# Designing a nanobody against a Gp49 family protein

The target is a Gp49 family protein from Pseudomonadota: MLNDQAVEQEIQEKGLTAPRVTVDHIFSMMNRVSFFFSQPAGTTSTFCHAYLDQKFYLATGHSACVSPENFDAELGRTIAERNVREQVSKRLWELEGYRLYAQLNGEKPIT

The starting nanobody, numbered sequentially along its chain: EVQLVESGGGLVQAGGSLRLSCVASGIGASLDIAAWYRQPPGNERDWVATIFNDRTDYADSVKGRFTVSRDNAKNTLYLQMNSLEPEDTATYYCWDWLNNIWGQGTLVTVSS

The two are predicted to dock like this:
């Protein structure tokens, strides 16, 4: 794999400096994400919901066991959280990628 | 349980180099989305570098001097630090975003 410093150098040499969504930008957004858990009584399901700035819904992660005797509350939370974190990491790139596209193409604001 | 262990810290003279390692272990361990942070004595923890799958990014203060890399076969994240300055003195931490777990830190001291 090419290292990022070599890739960045080639980008500058070729003048490919148009706006782009960066890792720094996405990672700063990831630090604004909060997580909320629920575990419905009588089930083996654990849910973890992710929000940007405690307001904007991003994703929900889920874990469950087929056999109830395998249920463990802490493990269920861990699995659900990891699941939603993976979804969030992809969702933010999609949202910011489209936002940049819309800006560059002069799309009208939604009213 | 996922655990992260940093190593490679120590005392080095200004202008020198060090390579830090962060080894991830346990079921579900991965370093696909991971970062290096540092905490200077008496200060807050500051972002240093991130690896996000195959992409990397760096704080302005370390760009061109530090390189983050990952060896998936060893489940290890590296931070190569070159041209070290006294201001780089800090405890360096590895963070696994997906599992939301931190290592214990490794101390780097850069003397003039």
């Amino acid at each position: 794999m090419l290292n990022d410093q070599a890739v960045e150098q080639e980008i500058q040499e070729k003048g490919l400096t148009a706006p782009r969504v960066t890792v720094d930008h996405i990672f700063s957004m990831m630090n604004r994400v909060s997580f909320f858990f629920s575990q419905p009584a009588g089930t083996t399901s654990t849910f973890c919901h992710a929000y940007l700035d405690q307001k904007f819904y991003l994703a929900t992660g889920h874990s469950a066991c087929v056999s109830p005797e395998n249920f463990d509350a802490e493990l269920g939370r861990t699995i659900a959280e990891r699941n939603v974190r993976e979804q969030v990491s992809k969702r933010l790139w999609e949202l910011e990628g489209y936002r940049l596209y819309a800006q560059l193409n002069g799309e009208k604001p939604i009213t | 349980e996922v655990q992260l262990v940093e190593s490679g810290g120590g005392l080095v003279q200004a202008g020198g180099s060090l390579r830090l390692s962060c080894v991830a272990s346990g079921i579900g361990a991965s370093l696909d989305i991971a970062a290096w942070y540092r905490q200077p004595p008496g200060n807050e923890r500051d972002w240093v570098a991130t690896i996000f799958n195959d992409r990397t990014d760096y704080a302005d203060s370390v760009k061109g001097r530090f390189t983050v890399s990952r060896d998936n076969a060893k489940n290890t994240l590296y931070l190569q630090m070159n041209s070290l300055e006294p201001e780089d003195t800090a405890t360096y931490y590895c963070w696994d975003w997906l599992n939301n777990i931190w290592g214990q830190g490794t101390l780097v001291t850069v003397s003039s």

All structures and outcomes here are computed predictions rather than measurements.

1. Q: Would dropping the variant with R55H and D57Y mean missing a better binder? A: No; predicted binding declines sharply. In the parent sequence, meaning the best design so far, CDR2 residue Arg55 lies against target Val23 and Trp93. Binder Asp57 touches target Val23 and Asp24 and hydrogen-bonds to the Asp24 backbone, despite their like charges. The variant cannot be placed reliably on the target, and neither mutation can be blamed alone.

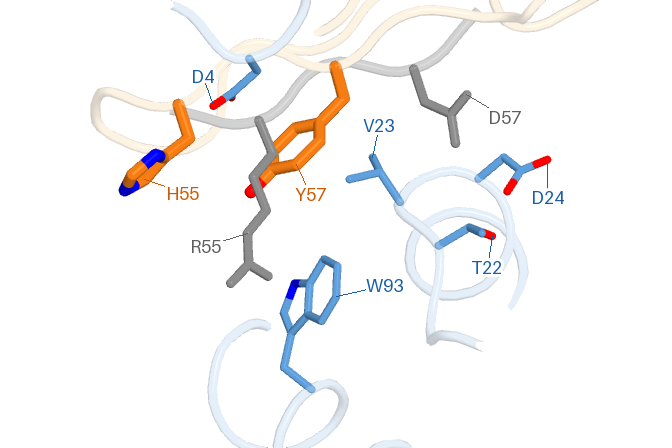
R55H and D57Y near target Val23, Asp24 and Trp93, with old side chains gray, new ones orange and target residues blue. Only one of the repeated predictions is pictured each time, with dashes for its possible hydrogen bonds; the description keeps to bonds found in a majority of the models.

2. Q: I need a binder at least as good as the parent sequence. Does W97Y clear that bar? A: No, it is predicted to fall short. In CDR3, Trp97 rests against target Met30 and Arg85, and its backbone hydrogen-bonds to Arg85. Tyrosine keeps these contacts and adds a hydrogen bond to the Arg85 backbone, so the contacts do not explain the decline. Perhaps the larger tryptophan ring covers this surface better.

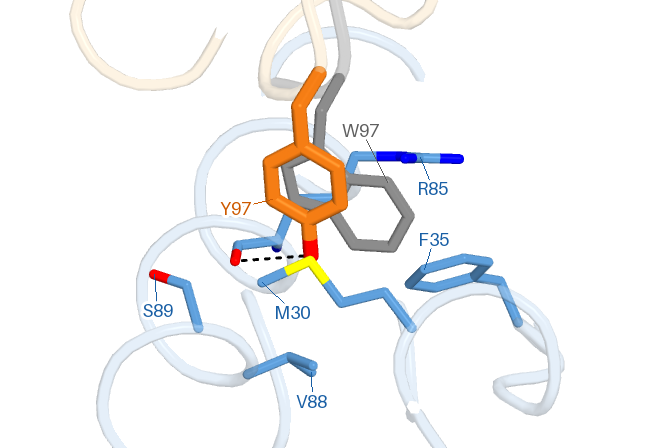
W97Y beside target Met30, Arg85 and Val88.

3. Q: Can you tell me whether W97E compromises binding? A: Yes, predicted binding is severely compromised. Glutamate might seem a natural partner for target Arg85, but the variant finds no dependable binding position. A broad ring lying against target Met30 and Arg85 probably offers more here than an opposite charge does.

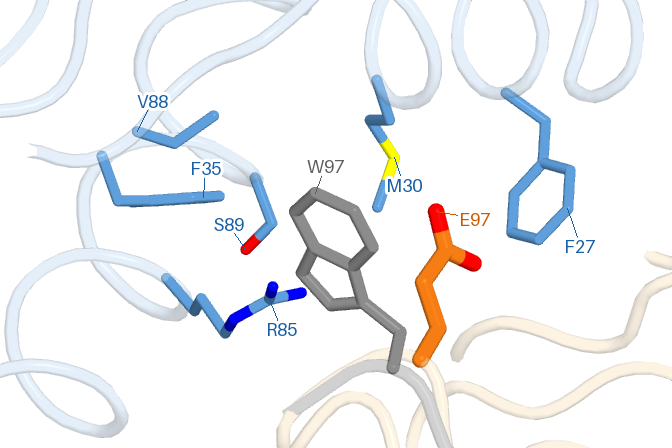
W97E overlaid on the parent's pose, near target Met30 and Arg85.

4. Q: Does I33N bring about stronger binding than the parent sequence has? A: No, modelled binding weakens greatly. Ile33 in CDR1 only grazes target Phe27, Met30 and Ser89, yet with asparagine there is no convincing complex. A polar amide may be costly beside this largely hydrophobic patch, or isoleucine may support the binder's own loops.

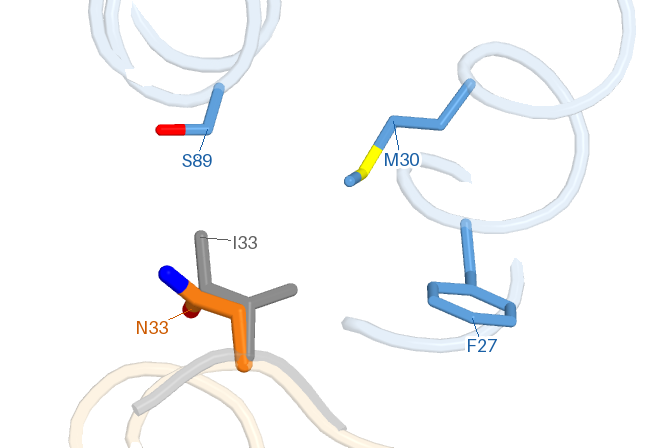
I33N overlaid on the parent's pose, with target Phe27, Met30 and Ser89.

5. Q: Is T50W together with F52D deleterious to binding? A: Yes, the pair is predicted to be deleterious. In CDR2, Thr50 meets target Val23 and Phe27, while Phe52 sits among target Val23, Met30, Ser89 and Trp93. The variant's placement is uncertain. Tryptophan could crowd the first site, and aspartate could bury a charge in the second, but their effects cannot be separated.

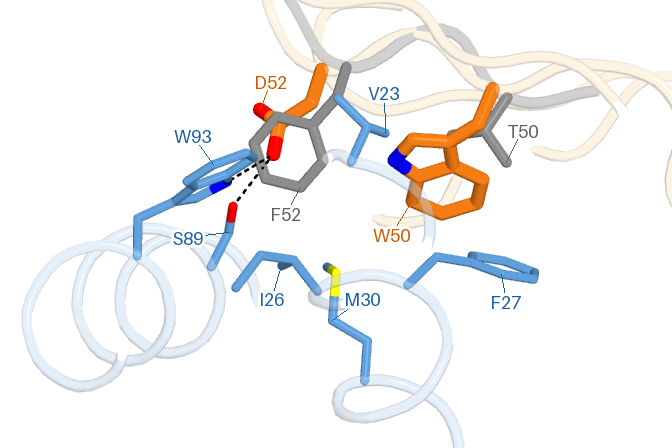
T50W and F52D among target Val23, Phe27, Met30 and Trp93.

6. Q: If I leave out the variant with F52R and W95F, do I lose a better binder? A: No; its expected binding is far weaker, with no trustworthy pose. Arginine brings charge to the mostly nonpolar surroundings of binder Phe52. W95F shrinks a CDR3 ring that leans on target Phe27. Either change could contribute.

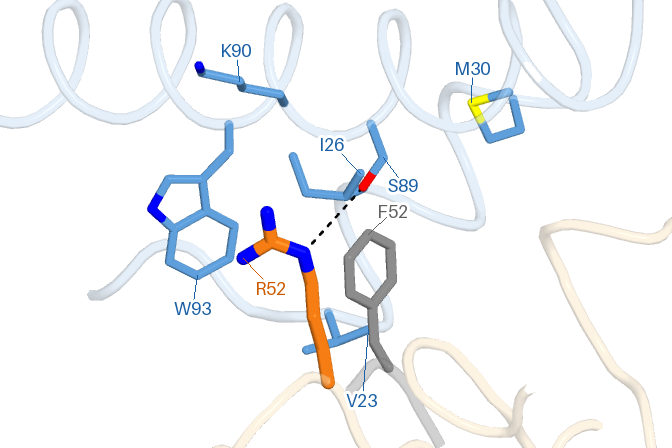
F52R near target Val23, Met30, Lys90 and Trp93.

7. Q: Is S30T at least as good as the parent sequence? A: Yes, it roughly matches it in predicted binding. Ser30 in CDR1 has no steady contact with the target, and threonine merely brushes target Arg82. An extra methyl group seems to matter little at this edge. The mutation is not carried forward.

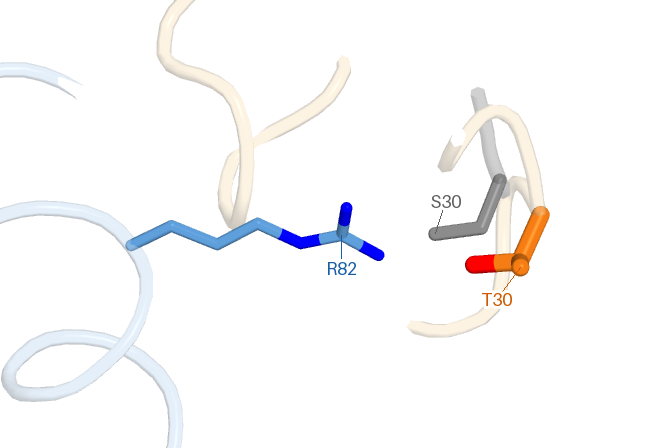
S30T beside target Arg82.

8. Q: Do F52N and N99T together compromise binding? A: Yes, computed binding suffers badly, and no reliable complex emerges. F52N puts a small polar group where the binder's ring meets target Val23, Met30 and Trp93. N99T replaces the CDR3 side chain that hydrogen-bonds to target Arg82. Lost hydrophobic contact is a plausible cause, though that bond may matter too.

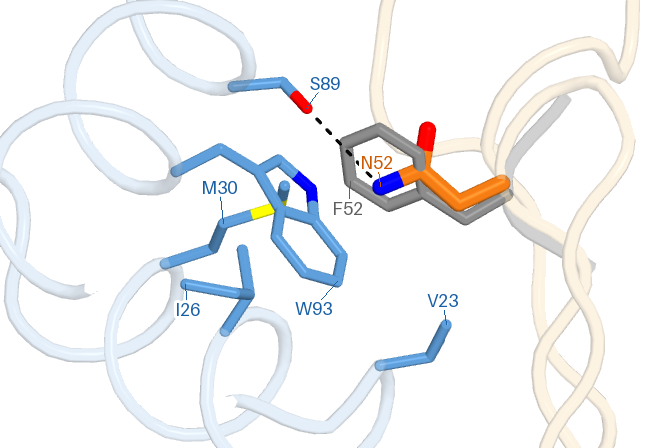
F52N among target Val23, Met30 and Trp93.

9. Q: Does F52I give stronger binding than the parent sequence? A: Yes, stronger binding is predicted. Isoleucine keeps the contact with target Val23 and reaches Ile26, while giving up Met30, Ser89 and Trp93. Binder Ile33 now settles against target Met30. This suggests that position 52 needs hydrophobic character but no aromatic ring, and that a smaller, branched side chain fits better. F52I joins the parent sequence.

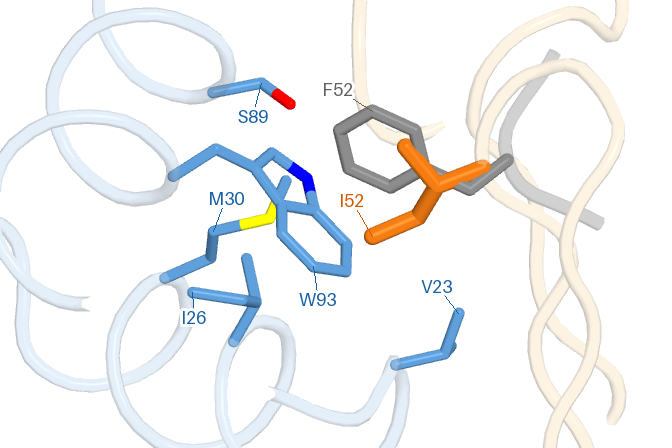
F52I with target Val23, Ile26, Met30 and Trp93.

10. Q: Is T50V combined with R55N deleterious? A: No, it is about neutral in the prediction. Binder Val50 keeps target Phe27 but loses Val23, while position 55 moves from target Trp93 to Val23. Binder Ile33 also loses its packing against target Met30. The new Val23 contact may offset the lost one. Neither mutation is kept.

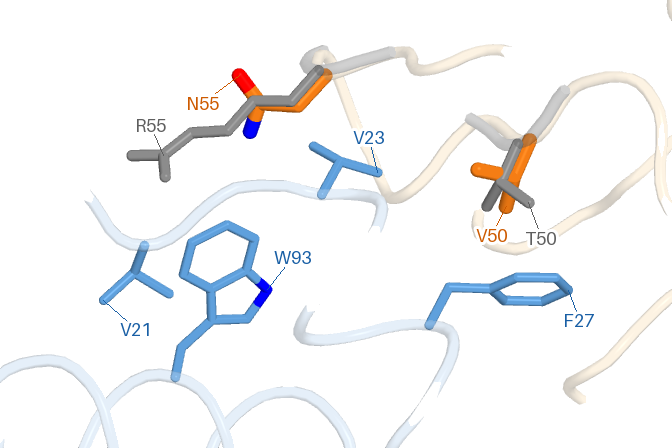
T50V and R55N near target Val23, Phe27 and Trp93.

11. Q: Would passing over G28R with T50N cost me a better binder? A: No; modelled binding drops steeply. Gly28 in CDR1 hydrogen-bonds through its backbone to target Arg82, whereas arginine presses a like charge against that residue. Binder Asn50 still touches target Val23 and Phe27, but framework residues Tyr37 and Trp47 lose Phe27. Repulsion and disturbed packing may outweigh new contacts, such as binder Ile52 with target Phe27.

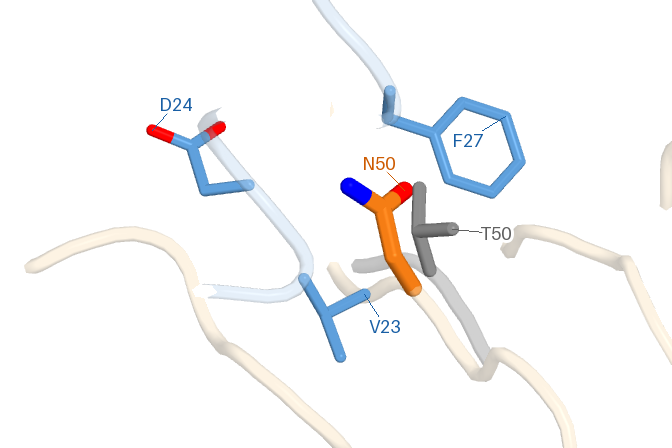
T50N beside target Val23, Asp24 and Phe27.

12. Q: Does the variant with T56H and W95L measure up to the parent sequence? A: Yes, and it is predicted to surpass it. Binder Thr56 touches and hydrogen-bonds to target Asp4, whereas histidine only skims target Val23. Binder Leu95 has much less contact with target Phe27 than tryptophan has, and Ile52 loses target Ile26. These losses do not explain a gain. However, binder Trp97 now reaches Phe27, perhaps because leucine leaves it room. Neither mutation can be credited alone, and both join the parent sequence.

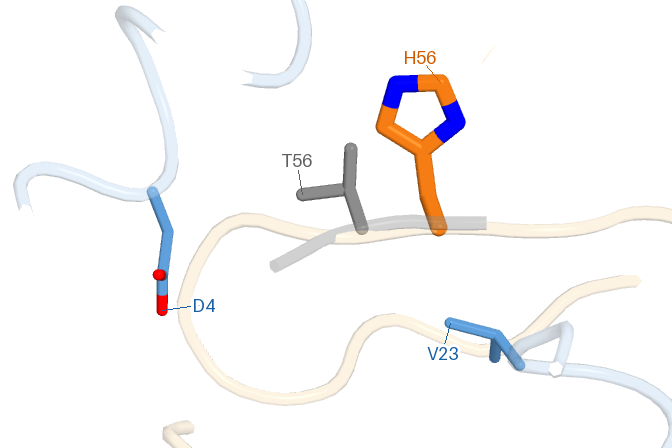
T56H near target Asp4 and Val23.

13. Q: Can you tell me if W97Y with L98N compromises binding? A: Yes, expected binding is much poorer, and the pose becomes uncertain. Binder Trp97 by now spans target Phe27, Met30, Arg85 and Val88, while Leu98 lies along target Arg85 and Glu86. Even charged residues offer carbon chains to pack against, and a smaller ring next to a polar amide probably covers them less well.

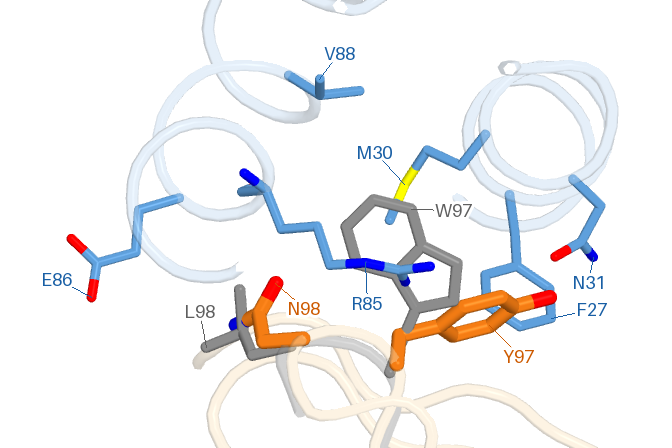
W97Y and L98N overlaid on the parent's pose, with target Phe27, Met30, Arg85 and Glu86.

14. Q: Does I33F strengthen binding relative to the parent sequence? A: No, predicted binding is far weaker. Phenylalanine keeps target Met30 and adds Ser89, and binder Ile52 also gains Met30. The contacts therefore do not account for the loss. The rigid ring may strain a space that suits isoleucine, since touching more residues need not mean fitting better.

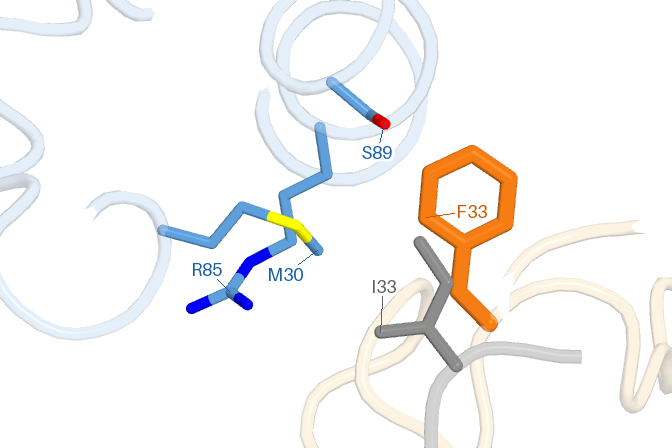
I33F beside target Met30, Arg85 and Ser89.

15. Q: Is I33Q deleterious to binding? A: Yes, it is computed to be highly deleterious. Glutamine replaces the binder's nonpolar partner for target Met30, and no credible pose remains. With asparagine, phenylalanine and glutamine all faring poorly, position 33 appears to need both hydrophobic character and modest size.

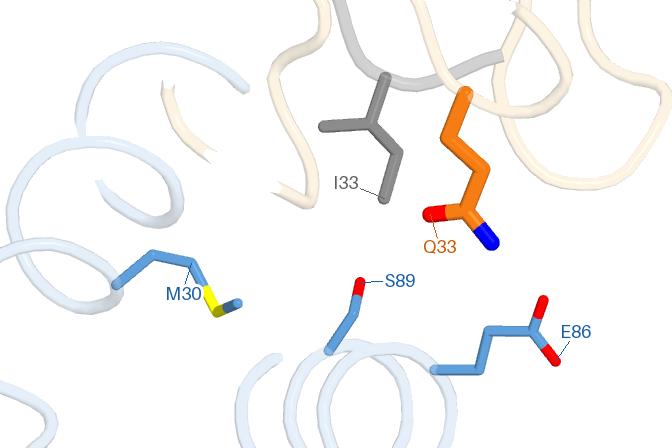
I33Q near target Met30, Glu86 and Ser89.

16. Q: If I drop G28L with T50V, am I missing a better binder? A: No; predicted binding declines. Binder Gly28 scarcely reaches target Arg82 in this parent sequence, and Leu28 makes a backbone hydrogen bond to it. Binder Val50 keeps target Phe27 but loses Val23. Elsewhere, Ile52 gains target Met30 and Trp97 loses target Phe27. The losses may outweigh the gains, though this variant isolates neither mutation.

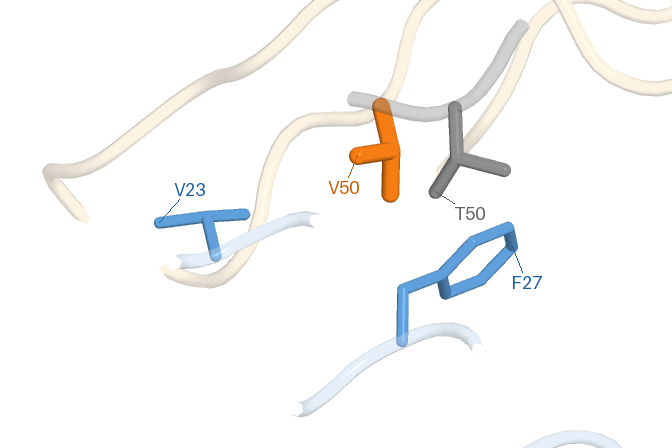
T50V beside target Val23 and Phe27.

17. Q: Does W97Y alone meet the standard of the current parent sequence? A: No, its modelled binding falls far short, with no reliable placement. The penalty is larger than in variant 2. Because binder Trp97 now touches target Phe27 and Val88 as well as Met30 and Arg85, the interface may depend more heavily on its large ring.

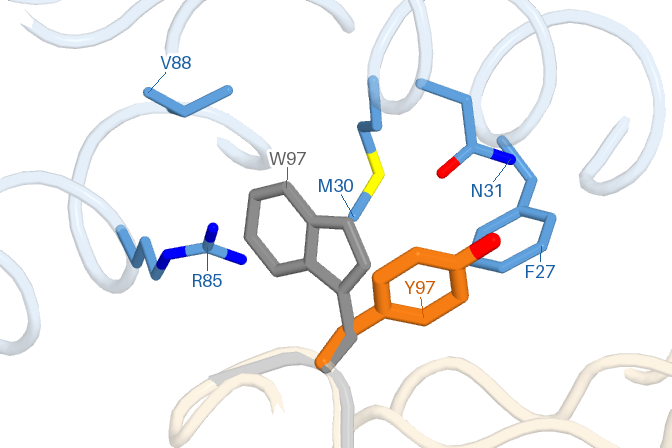
W97Y overlaid on the parent's pose, among target Phe27, Met30, Arg85 and Val88.

18. Q: Does T50V by itself compromise binding? A: Yes, predicted binding is compromised. Valine swaps threonine's hydroxyl for a methyl and again loses target Val23. Binder Tyr37 loses its hydrogen bond to target Asn31, and Trp97 loses target Phe27. New contacts from binder His56 and Tyr58 to target Asp4 and Gln5, respectively, suggest a shifted pose. The tolerance of T50V in variant 10 may reflect R55N or the different parent sequence.

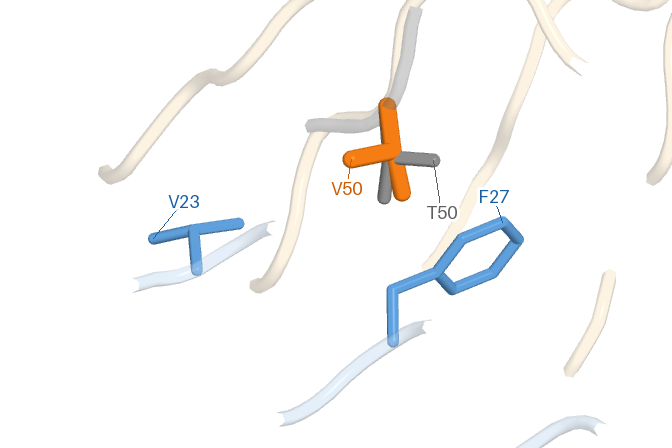
T50V near target Val23 and Phe27, with the parent overlaid on the variant's pose.

19. Q: Do R55N and W97Y together bring about stronger binding? A: No, expected binding weakens greatly, and the complex is no longer well defined. The mutations replace binder Arg55, which rests on target Trp93, and the ring that bridges target Phe27 and Arg85. W97Y alone does comparable harm in variant 17, so it could explain this result, and R55N does not rescue it.

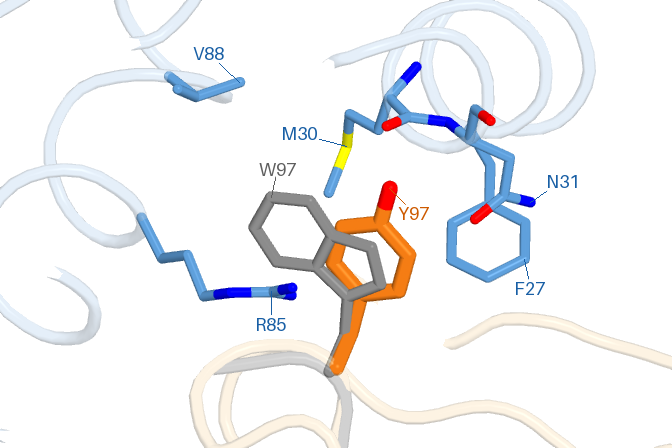
W97Y overlaid on the parent's pose, near target Phe27, Met30 and Arg85.

The best design overall is variant 12, which carries F52I, T56H and W95L: EVQLVESGGGLVQAGGSLRLSCVASGIGASLDIAAWYRQPPGNERDWVATIINDRHDYADSVKGRFTVSRDNAKNTLYLQMNSLEPEDTATYYCLDWLNNIWGQGTLVTVSS

It is predicted to bind far better than the starting nanobody, with moderate confidence in the modelled interface.

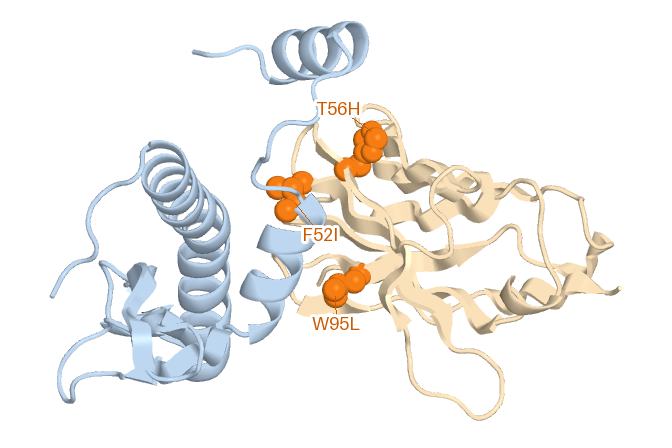
The final complex, with the target pale blue, the binder pale orange and the side chains changed by F52I, T56H and W95L as orange spheres.

The predictions favor a binder that covers the target's hydrophobic helical face at Val23, Phe27 and Met30 and extends to Arg85 and Val88. Tryptophan at binder position 97 links these areas, with Leu98, Asn99 and Asn100 lying along target Arg82, Arg85 and Glu86. Binder Ala35, Tyr37, Trp47 and Thr50 surround target Phe27, while Arg55 meets target Trp93 and Asp57 bonds to the backbone of target Asp24. Branched, hydrophobic isoleucine is preferred at binder positions 33 and 52, small threonine at 50, and His56 and Leu95 as a pair.

The predictions disfavor tyrosine or glutamate at binder position 97, an amide or phenylalanine at 33, and valine on its own at 50. Polar or charged residues at 52 and arginine at 28, next to target Arg82, also look best avoided, although that evidence comes only from paired mutations.